The starting design was a 75-residue minibinder whose second and third helices lay against a largely helical surface of the target, a CdiI immunity protein domain-containing protein (possibly a single domain of it).

Target sequence: MDKTYLKDAYILSVYDYKDFEKSFLGEFLSGVVIDDETFRFRPFEQMVTSKIVSKSADEDKLEIYTHSESCYVIDADHKLIDISFVELVVMRAGAYSVDRVLEMREQLKSQNKSH

Starting binder sequence: SKEELFDFYEDKFEDILKNGDLSPEQQRALKRAIKSIRMLKKAFKNTSSELGKKLLIIVLKMVVEKFQEVLRSPN

Backbone model:
């Protein structure tokens, strides 16, 4: 199976907050493309996958299989983060990294504290 | 209303795509921008979070600004 290799990877736990409820929508993968056997992505492209279906460990790497039937390879020392559904949409729409979205999150929280 | 802002830019960009004299690269960028605006609008309609709504508006403005830069660049 052709694979896409990512660096700076985060596994994203995505939550939707509605009707006073917190709903878990699933896990998603973000990262920066370093090599792509599928020829879909340019090197150093920031991306977010479809929903993770399964994970398979292989030495010091982790193989991530997604709902779109793609395979991604990341380092076992990847990061973990919880984000909202809106933040996932923002990441896709603007092609932002997790770090950029977290920066925007903190800026908005700071504005609300000024009131 | 803030939702009207998404409609305004979506309509404006669709008009440019239909009536503009754009390079192939500009057309691709514009189609991507319209797709992003639609995605942001759908999320805006479906979220009750005020912080989420503010974030969506900030990103809408960034998407619009990024496309406006593409119009100024011949590459």

In helix 2, binder Ser36, Met39 and Leu40 gathered around target Ala93, Ser36 hydrogen-bonding to its backbone, while Ala43 met target Val89. Helix 3 laid nonpolar side chains across target Val86, Val90, Tyr96, Met104 and Leu108. All structures and changes in binding described here were computed, not measured. Each design was compared with the parent sequence, the best up to that point, and every replacement was in the binder.

Ala43Gly + Leu56Phe + Val63Phe had a large predicted cost for complex formation. Gly43 gave up alanine's contact with target Val89, although Phe56 spread from target Val86 to Val89 and Val90, and Phe63 reached Gly94. The extra aromatic contact evidently brought no net benefit, and glycine may have weakened the helix.

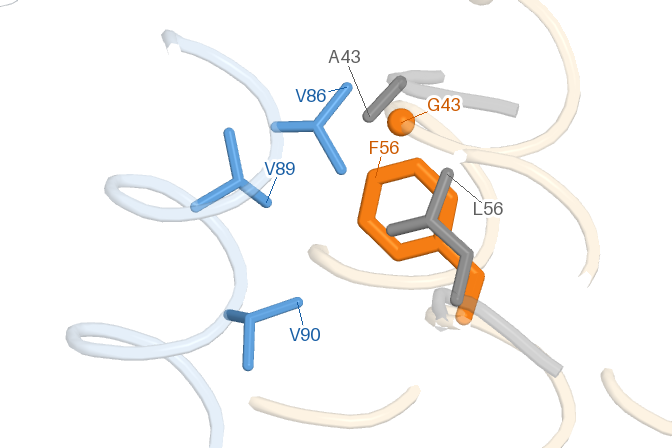
Leu56Phe and Ala43Gly near target Val86, Val89 and Val90, with old side chains gray, new ones orange and target residues blue. These views use one predicted model apiece and draw its polar contacts as dashes; the discussion ignores those that don't recur across predictions.

The Lys54Arg + Val59Ile variant looked like a far worse binder in the model, which could not place it reliably. Lys54 had hydrogen-bonded to target Asn112, and Val59 had rested on target Val90 and Tyr96, where isoleucine's extra carbon may have lacked room.

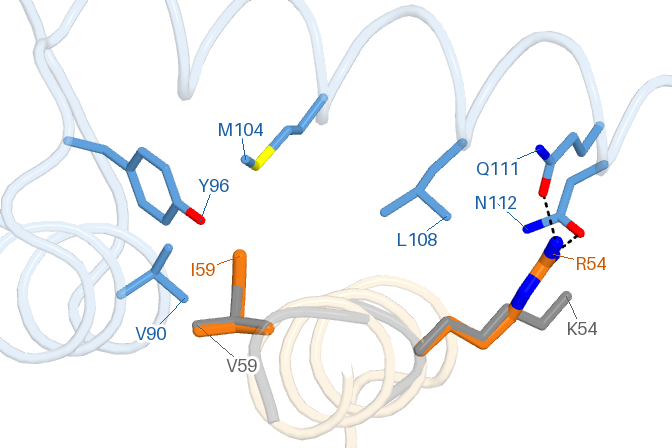
Val59Ile and Lys54Arg with target Val90, Tyr96, Leu108 and Asn112.

According to the model, Lys66Asp + Phe67Ala likely enhanced binding, and it became the parent sequence. Neither position touched the target steadily before or after, so the contacts did not explain the gain.

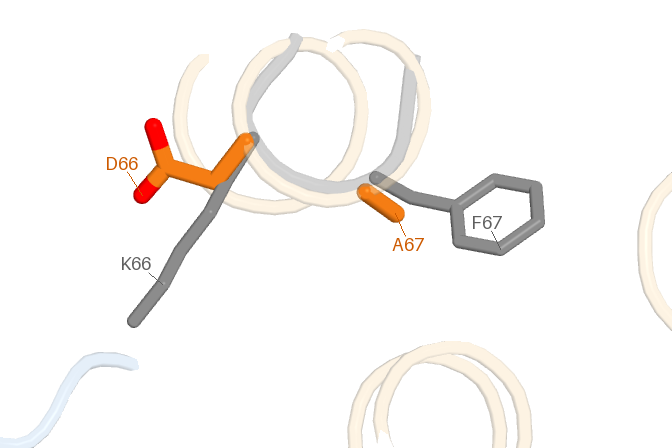
Lys66Asp and Phe67Ala, with no target residue close enough to draw.

Leu40Asp + Leu51Ala + Lys54Gly was a large predicted loss, with no dependable binding geometry. Leu40 had covered target Ala93, Leu51 had met Leu108 and Asn112, and Lys54 had bonded to Asn112. A carboxylate facing a nonpolar patch could have been costly, as could the two truncations.

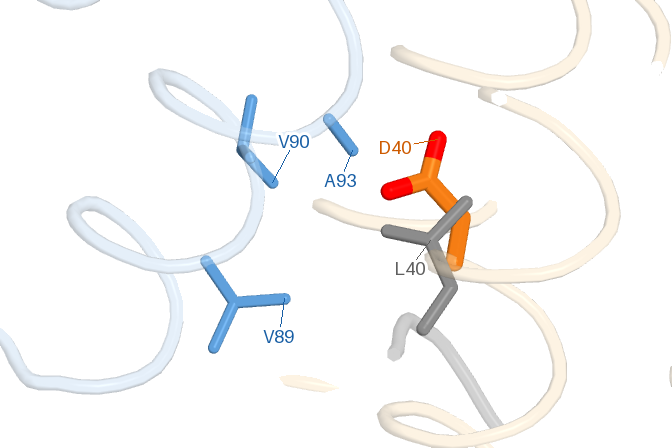
Leu40Asp facing target Val89, Val90 and Ala93.

For Ala43Leu + Ile58Pro + Met62Phe, the computed consequence was much weaker association. Leu43 and Phe62 touched more of the target than their predecessors, but Pro58 only grazed target Leu108, where isoleucine had packed. The binder shifted, and its Ser36 and Leu40 left target Ala93. Proline probably distorted helix 3, and the added bulk may have contributed.

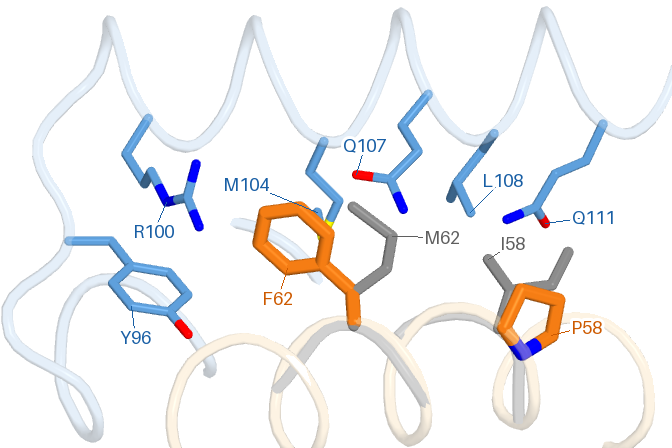
Met62Phe and Ile58Pro near target Tyr96, Met104 and Leu108, with the old binder laid onto the new pose.

Leu40Ile + Leu56Phe appeared to be a much poorer binder, and its modelled position was uncertain. The leucines had contacted target Ala93 and Val86, respectively. Both replacements remained hydrophobic, suggesting that shape mattered at one or both sites.

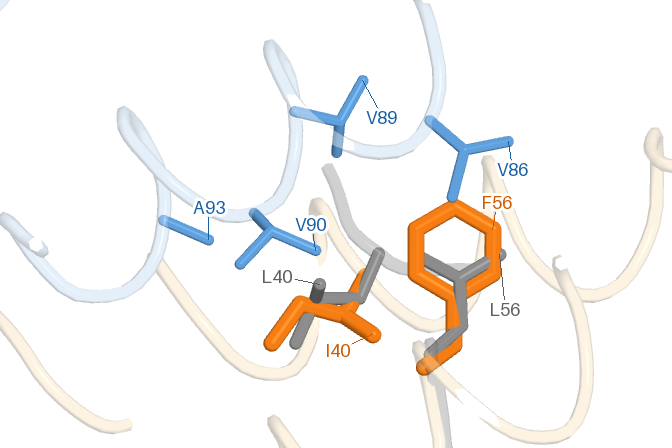
Leu56Phe and Leu40Ile beside target Val86, Val89, Val90 and Ala93.

The calculations indicated that Leu40Ala + Thr47Asn + Val59Thr likely diminished binding sharply, and they settled on no clear complex. Thr47 had only brushed target Val86, so shortening the side chain over target Ala93 or placing a hydroxyl against Val90 seemed likelier causes.

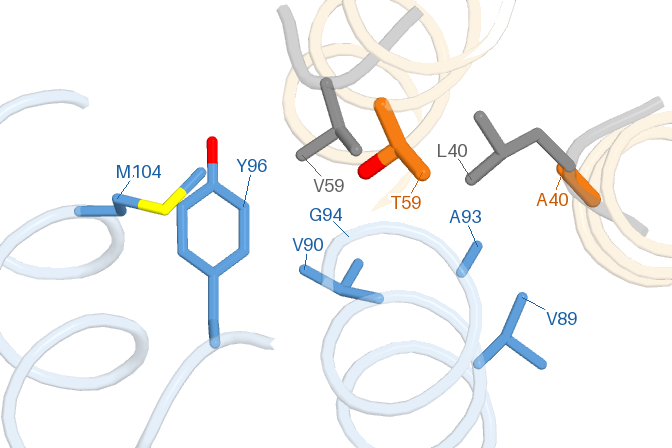
Val59Thr and Leu40Ala around target Val90, Ala93 and Tyr96.

Leu55Pro + Val63Leu was a severe loss for predicted binding and could not be positioned with confidence. Leu55 had bridged target Val90, Met104 and Leu108, whereas Val63 had scarcely reached Ala93. Proline, which lacks the amide hydrogen a helix needs, plausibly disrupted both backbone and packing.

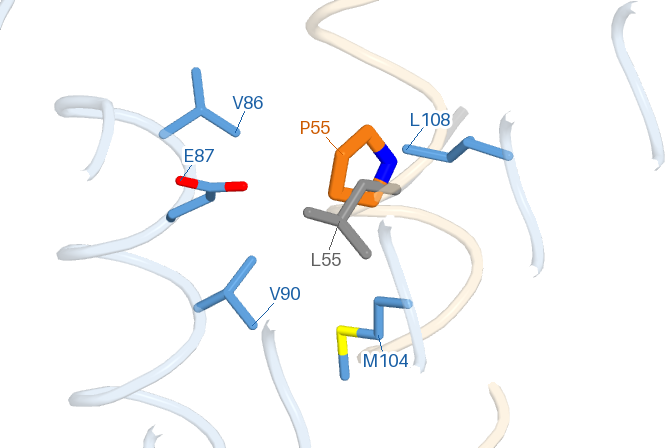
Leu55Pro amid target Val86, Val90, Met104 and Leu108.

The predicted effect of Ser36Gly + Met62Asn + Val64Ala on complex formation was a gain, and all three were carried forward. Gly36 surrendered serine's hydrogen bond to target Ala93, but Asn62 hydrogen-bonded to target Tyr96, where methionine had only packed, and binder Leu40 gained target Val90. Position 64 stayed clear of the interface. Closer seating or the new bond might have accounted for the improvement.

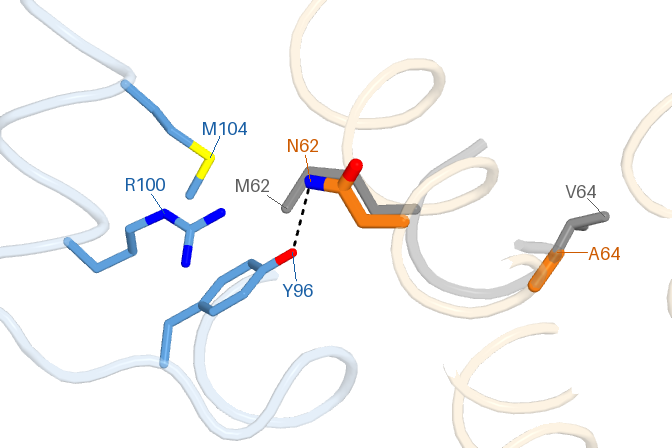
Met62Asn and Val64Ala with target Tyr96, Arg100 and Met104.

Met39Gln + Gly52Ile + Val63His was modelled as a far worse binder with no well-defined placement. Met39 had lain on target Arg92 and Ala93, while Gly52 had skimmed Val86 and Val63 had skimmed Ala93 and Gly94. Lost nonpolar contact or crowding could have been responsible.

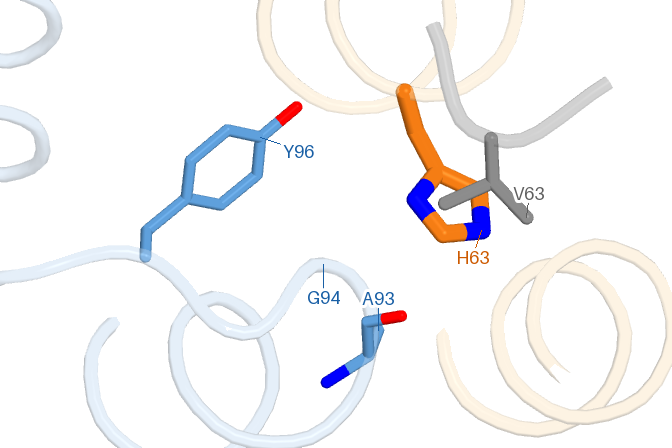
Val63His next to target Ala93, Gly94 and Tyr96.

By the model's account, Asp21Gly + Gly52Asn likely left binding about the same, and the parent sequence was kept. Position 21 remained away from the target. Asn52 packed on target Val86, which glycine had hardly reached, and binder Glu25 formed a salt bridge with target Arg42, without evident net benefit.

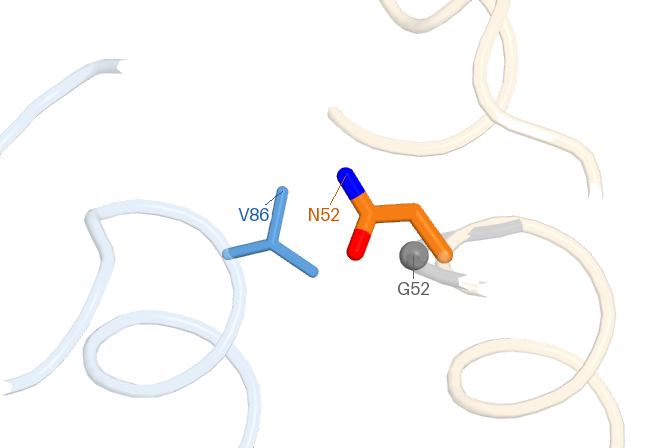
Gly52Asn beside target Val86.

Arg28Tyr + Leu51Asp was predicted to be roughly binding-neutral and was not retained. Tyr28 found target Arg42, and binder Glu25 and Arg32 formed salt bridges with target Arg42 and Glu45. Asp51 exchanged leucine's packing for a hydrogen bond to target Asn112, while binder Ile58 left target Leu108. Polar gains may have offset nonpolar losses.

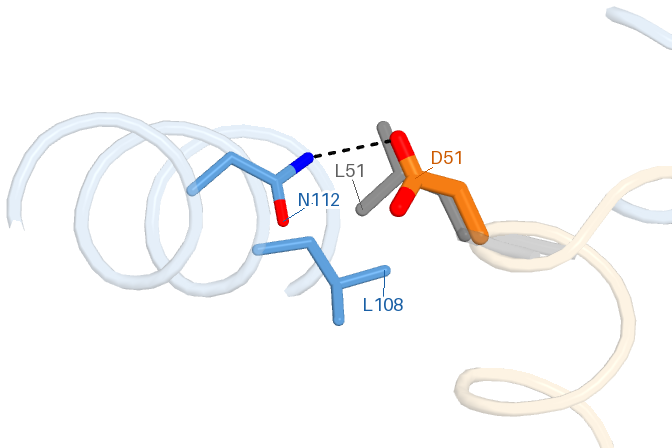
Leu51Asp near target Leu108 and Asn112.

Lys54Arg + Leu55Phe made essentially no computed difference to complex formation and was set aside. Arg54 hydrogen-bonded to target Asn112, which lysine by then only grazed. Phe55 kept target Met104 and Leu108 but traded Val90 for Glu87, and binder Val59 and Asn62 lost their interactions with target Tyr96. Arginine's tolerance here suggested that Val59Ile had driven the earlier loss, although the parent sequence differed.

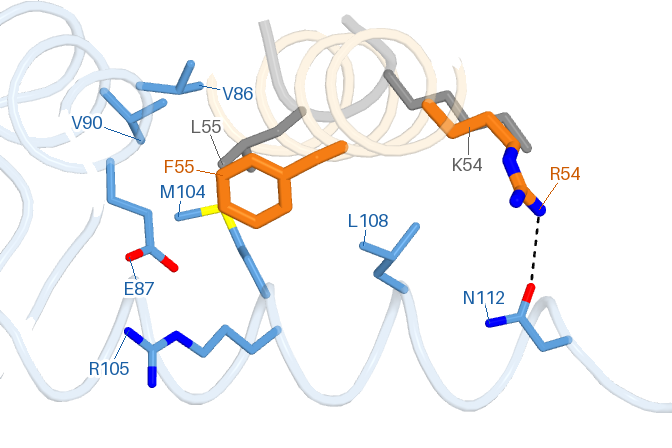
Leu55Phe and Lys54Arg with target Glu87, Val90, Met104, Leu108 and Asn112.

The Gly36Leu + Met39Leu variant looked much worse in the predictions, which gave no trustworthy arrangement. Leucine may have overfilled the space between Gly36 and target Ala93, or failed to follow flexible methionine across target Arg92 and Ala93.

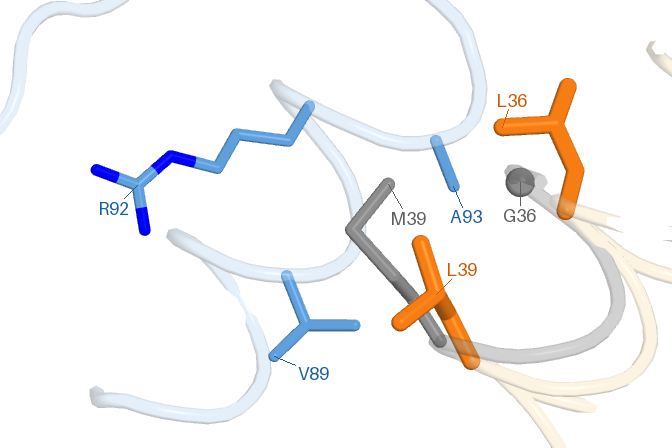
Met39Leu and Gly36Leu opposite target Val89, Arg92 and Ala93.

The model suggested that Arg28Tyr + Ser48Asp + Ile58Leu had little effect on binding, so the parent sequence stood. Leu58 met target Met104 instead of Leu108. Tyr28 and Glu25 of the binder again engaged target Arg42, but Asp48 lay near target Asp19, where repulsion may have cancelled any benefit.

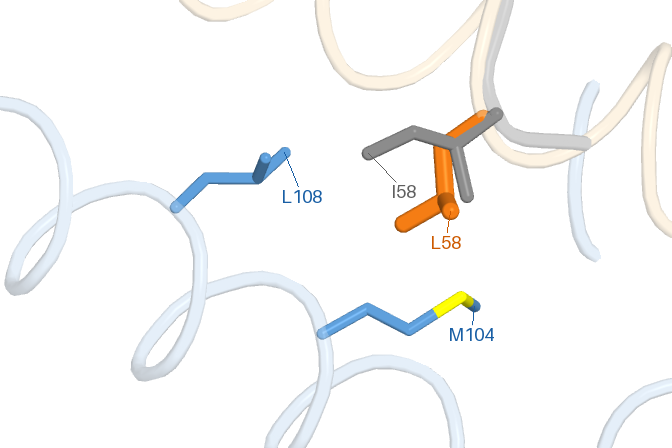
Ile58Leu with target Met104 and Leu108.

Gly36Phe + Leu40Ala + Val59Thr was a large computed loss for binding. Phe36 covered target Arg92 and Ala93, but Ala40 lost Val90 and Ala93, and Thr59 touched Ala93 in place of Val90, Tyr96 and Met104. New contacts elsewhere along helix 3 apparently could not compensate for this depleted center.

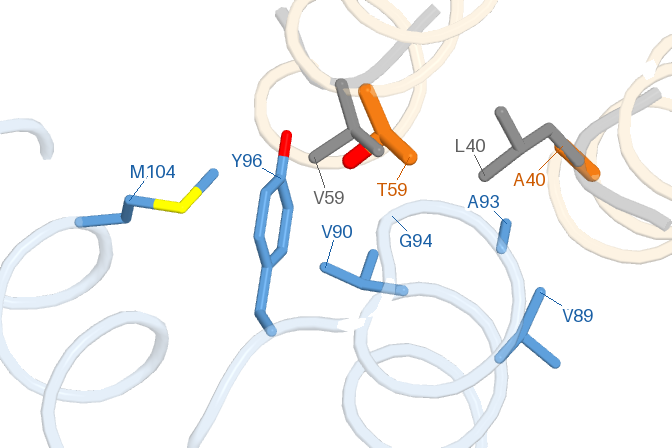
Val59Thr and Leu40Ala near target Val89, Val90, Ala93 and Tyr96.

Ile58Leu + Val59Ala gave a predicted gain in complex formation and became the parent sequence. Ala59 retained only target Val90, while Leu58 extended from target Leu108 to Met104 and Gln107. Binder Leu55 added target Val86 and Glu87, and the bond between Asn62 and target Tyr96 now involved the backbone. Since Ile58Leu had appeared in a neutral design, the smaller residue at 59 may have let the helix settle closer, though neither replacement was tested alone.

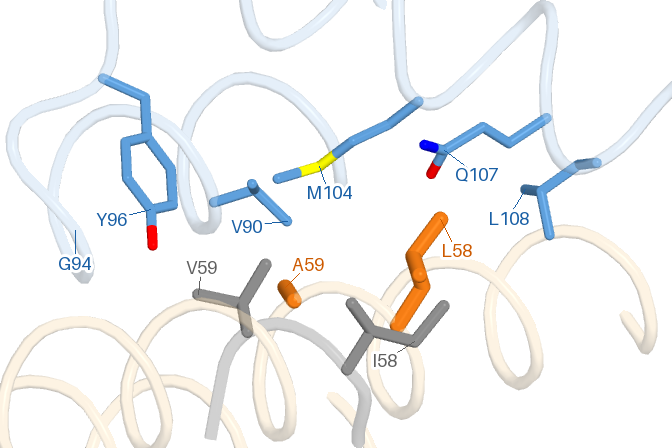
Val59Ala and Ile58Leu with target Val90, Met104, Gln107 and Leu108.

Gly36Val + Met39Val emerged from the model as a far worse binder. Both valines touched target Ala93, but position 39 no longer reached Arg92, and binder Leu40 and Ala43 lost target Ala93 and Val89. Added bulk at 36 may have propped helix 2 away.

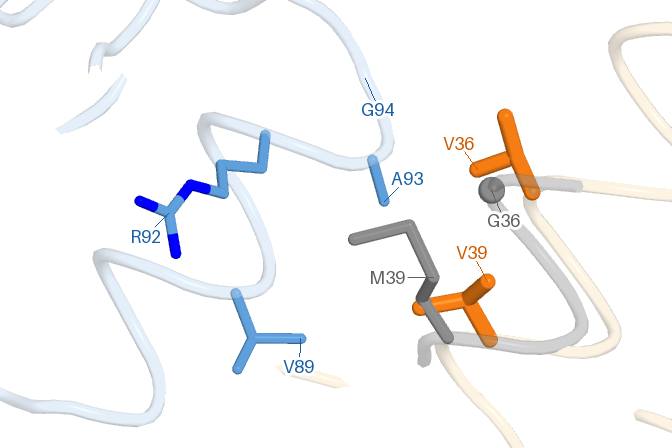
Met39Val and Gly36Val against target Val89, Arg92 and Ala93.

The best design overall carried Ser36Gly + Ile58Leu + Val59Ala + Met62Asn + Val64Ala + Lys66Asp + Phe67Ala. It was predicted to bind far better than the starting design, with a confidently modelled interface. Binder Asn62 and Asp66 both hydrogen-bonded to target Tyr96, and they met target Arg100 through a hydrogen bond and a salt bridge, respectively, although Asp66 had made no steady contact when introduced.

Final binder sequence: SKEELFDFYEDKFEDILKNGDLSPEQQRALKRAIKGIRMLKKAFKNTSSELGKKLLILALKNVAEDAQEVLRSPN

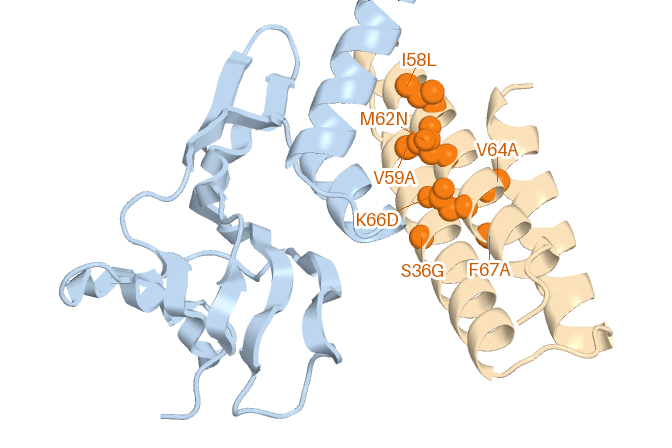
The final complex, with the target pale blue, the binder pale orange and side chains that differ from the start as orange spheres.

Because replacements came in groups, preferences at single positions remained inferences. The predictions favored a nonpolar center, with binder Met39, Leu40 and Ala43 over target Val89, Val90, Arg92 and Ala93, and leucines at 55, 56 and 58 across target Val86, Val90, Met104 and Leu108. They favored small residues where the helices approached the target, namely glycine at 36 and alanine at 59, and polar partners for target Tyr96 and Arg100 at 62 and 66. Binder positions 51 and 54 tolerated alternatives that hydrogen-bonded to target Asn112, while added contacts with target Arg42 brought no clear gain. The predictions disfavored designs with proline in helix 3, bulk at 36, 56 or 63, isoleucine or threonine at 59, or the loss of Met39, Leu40 or Ala43.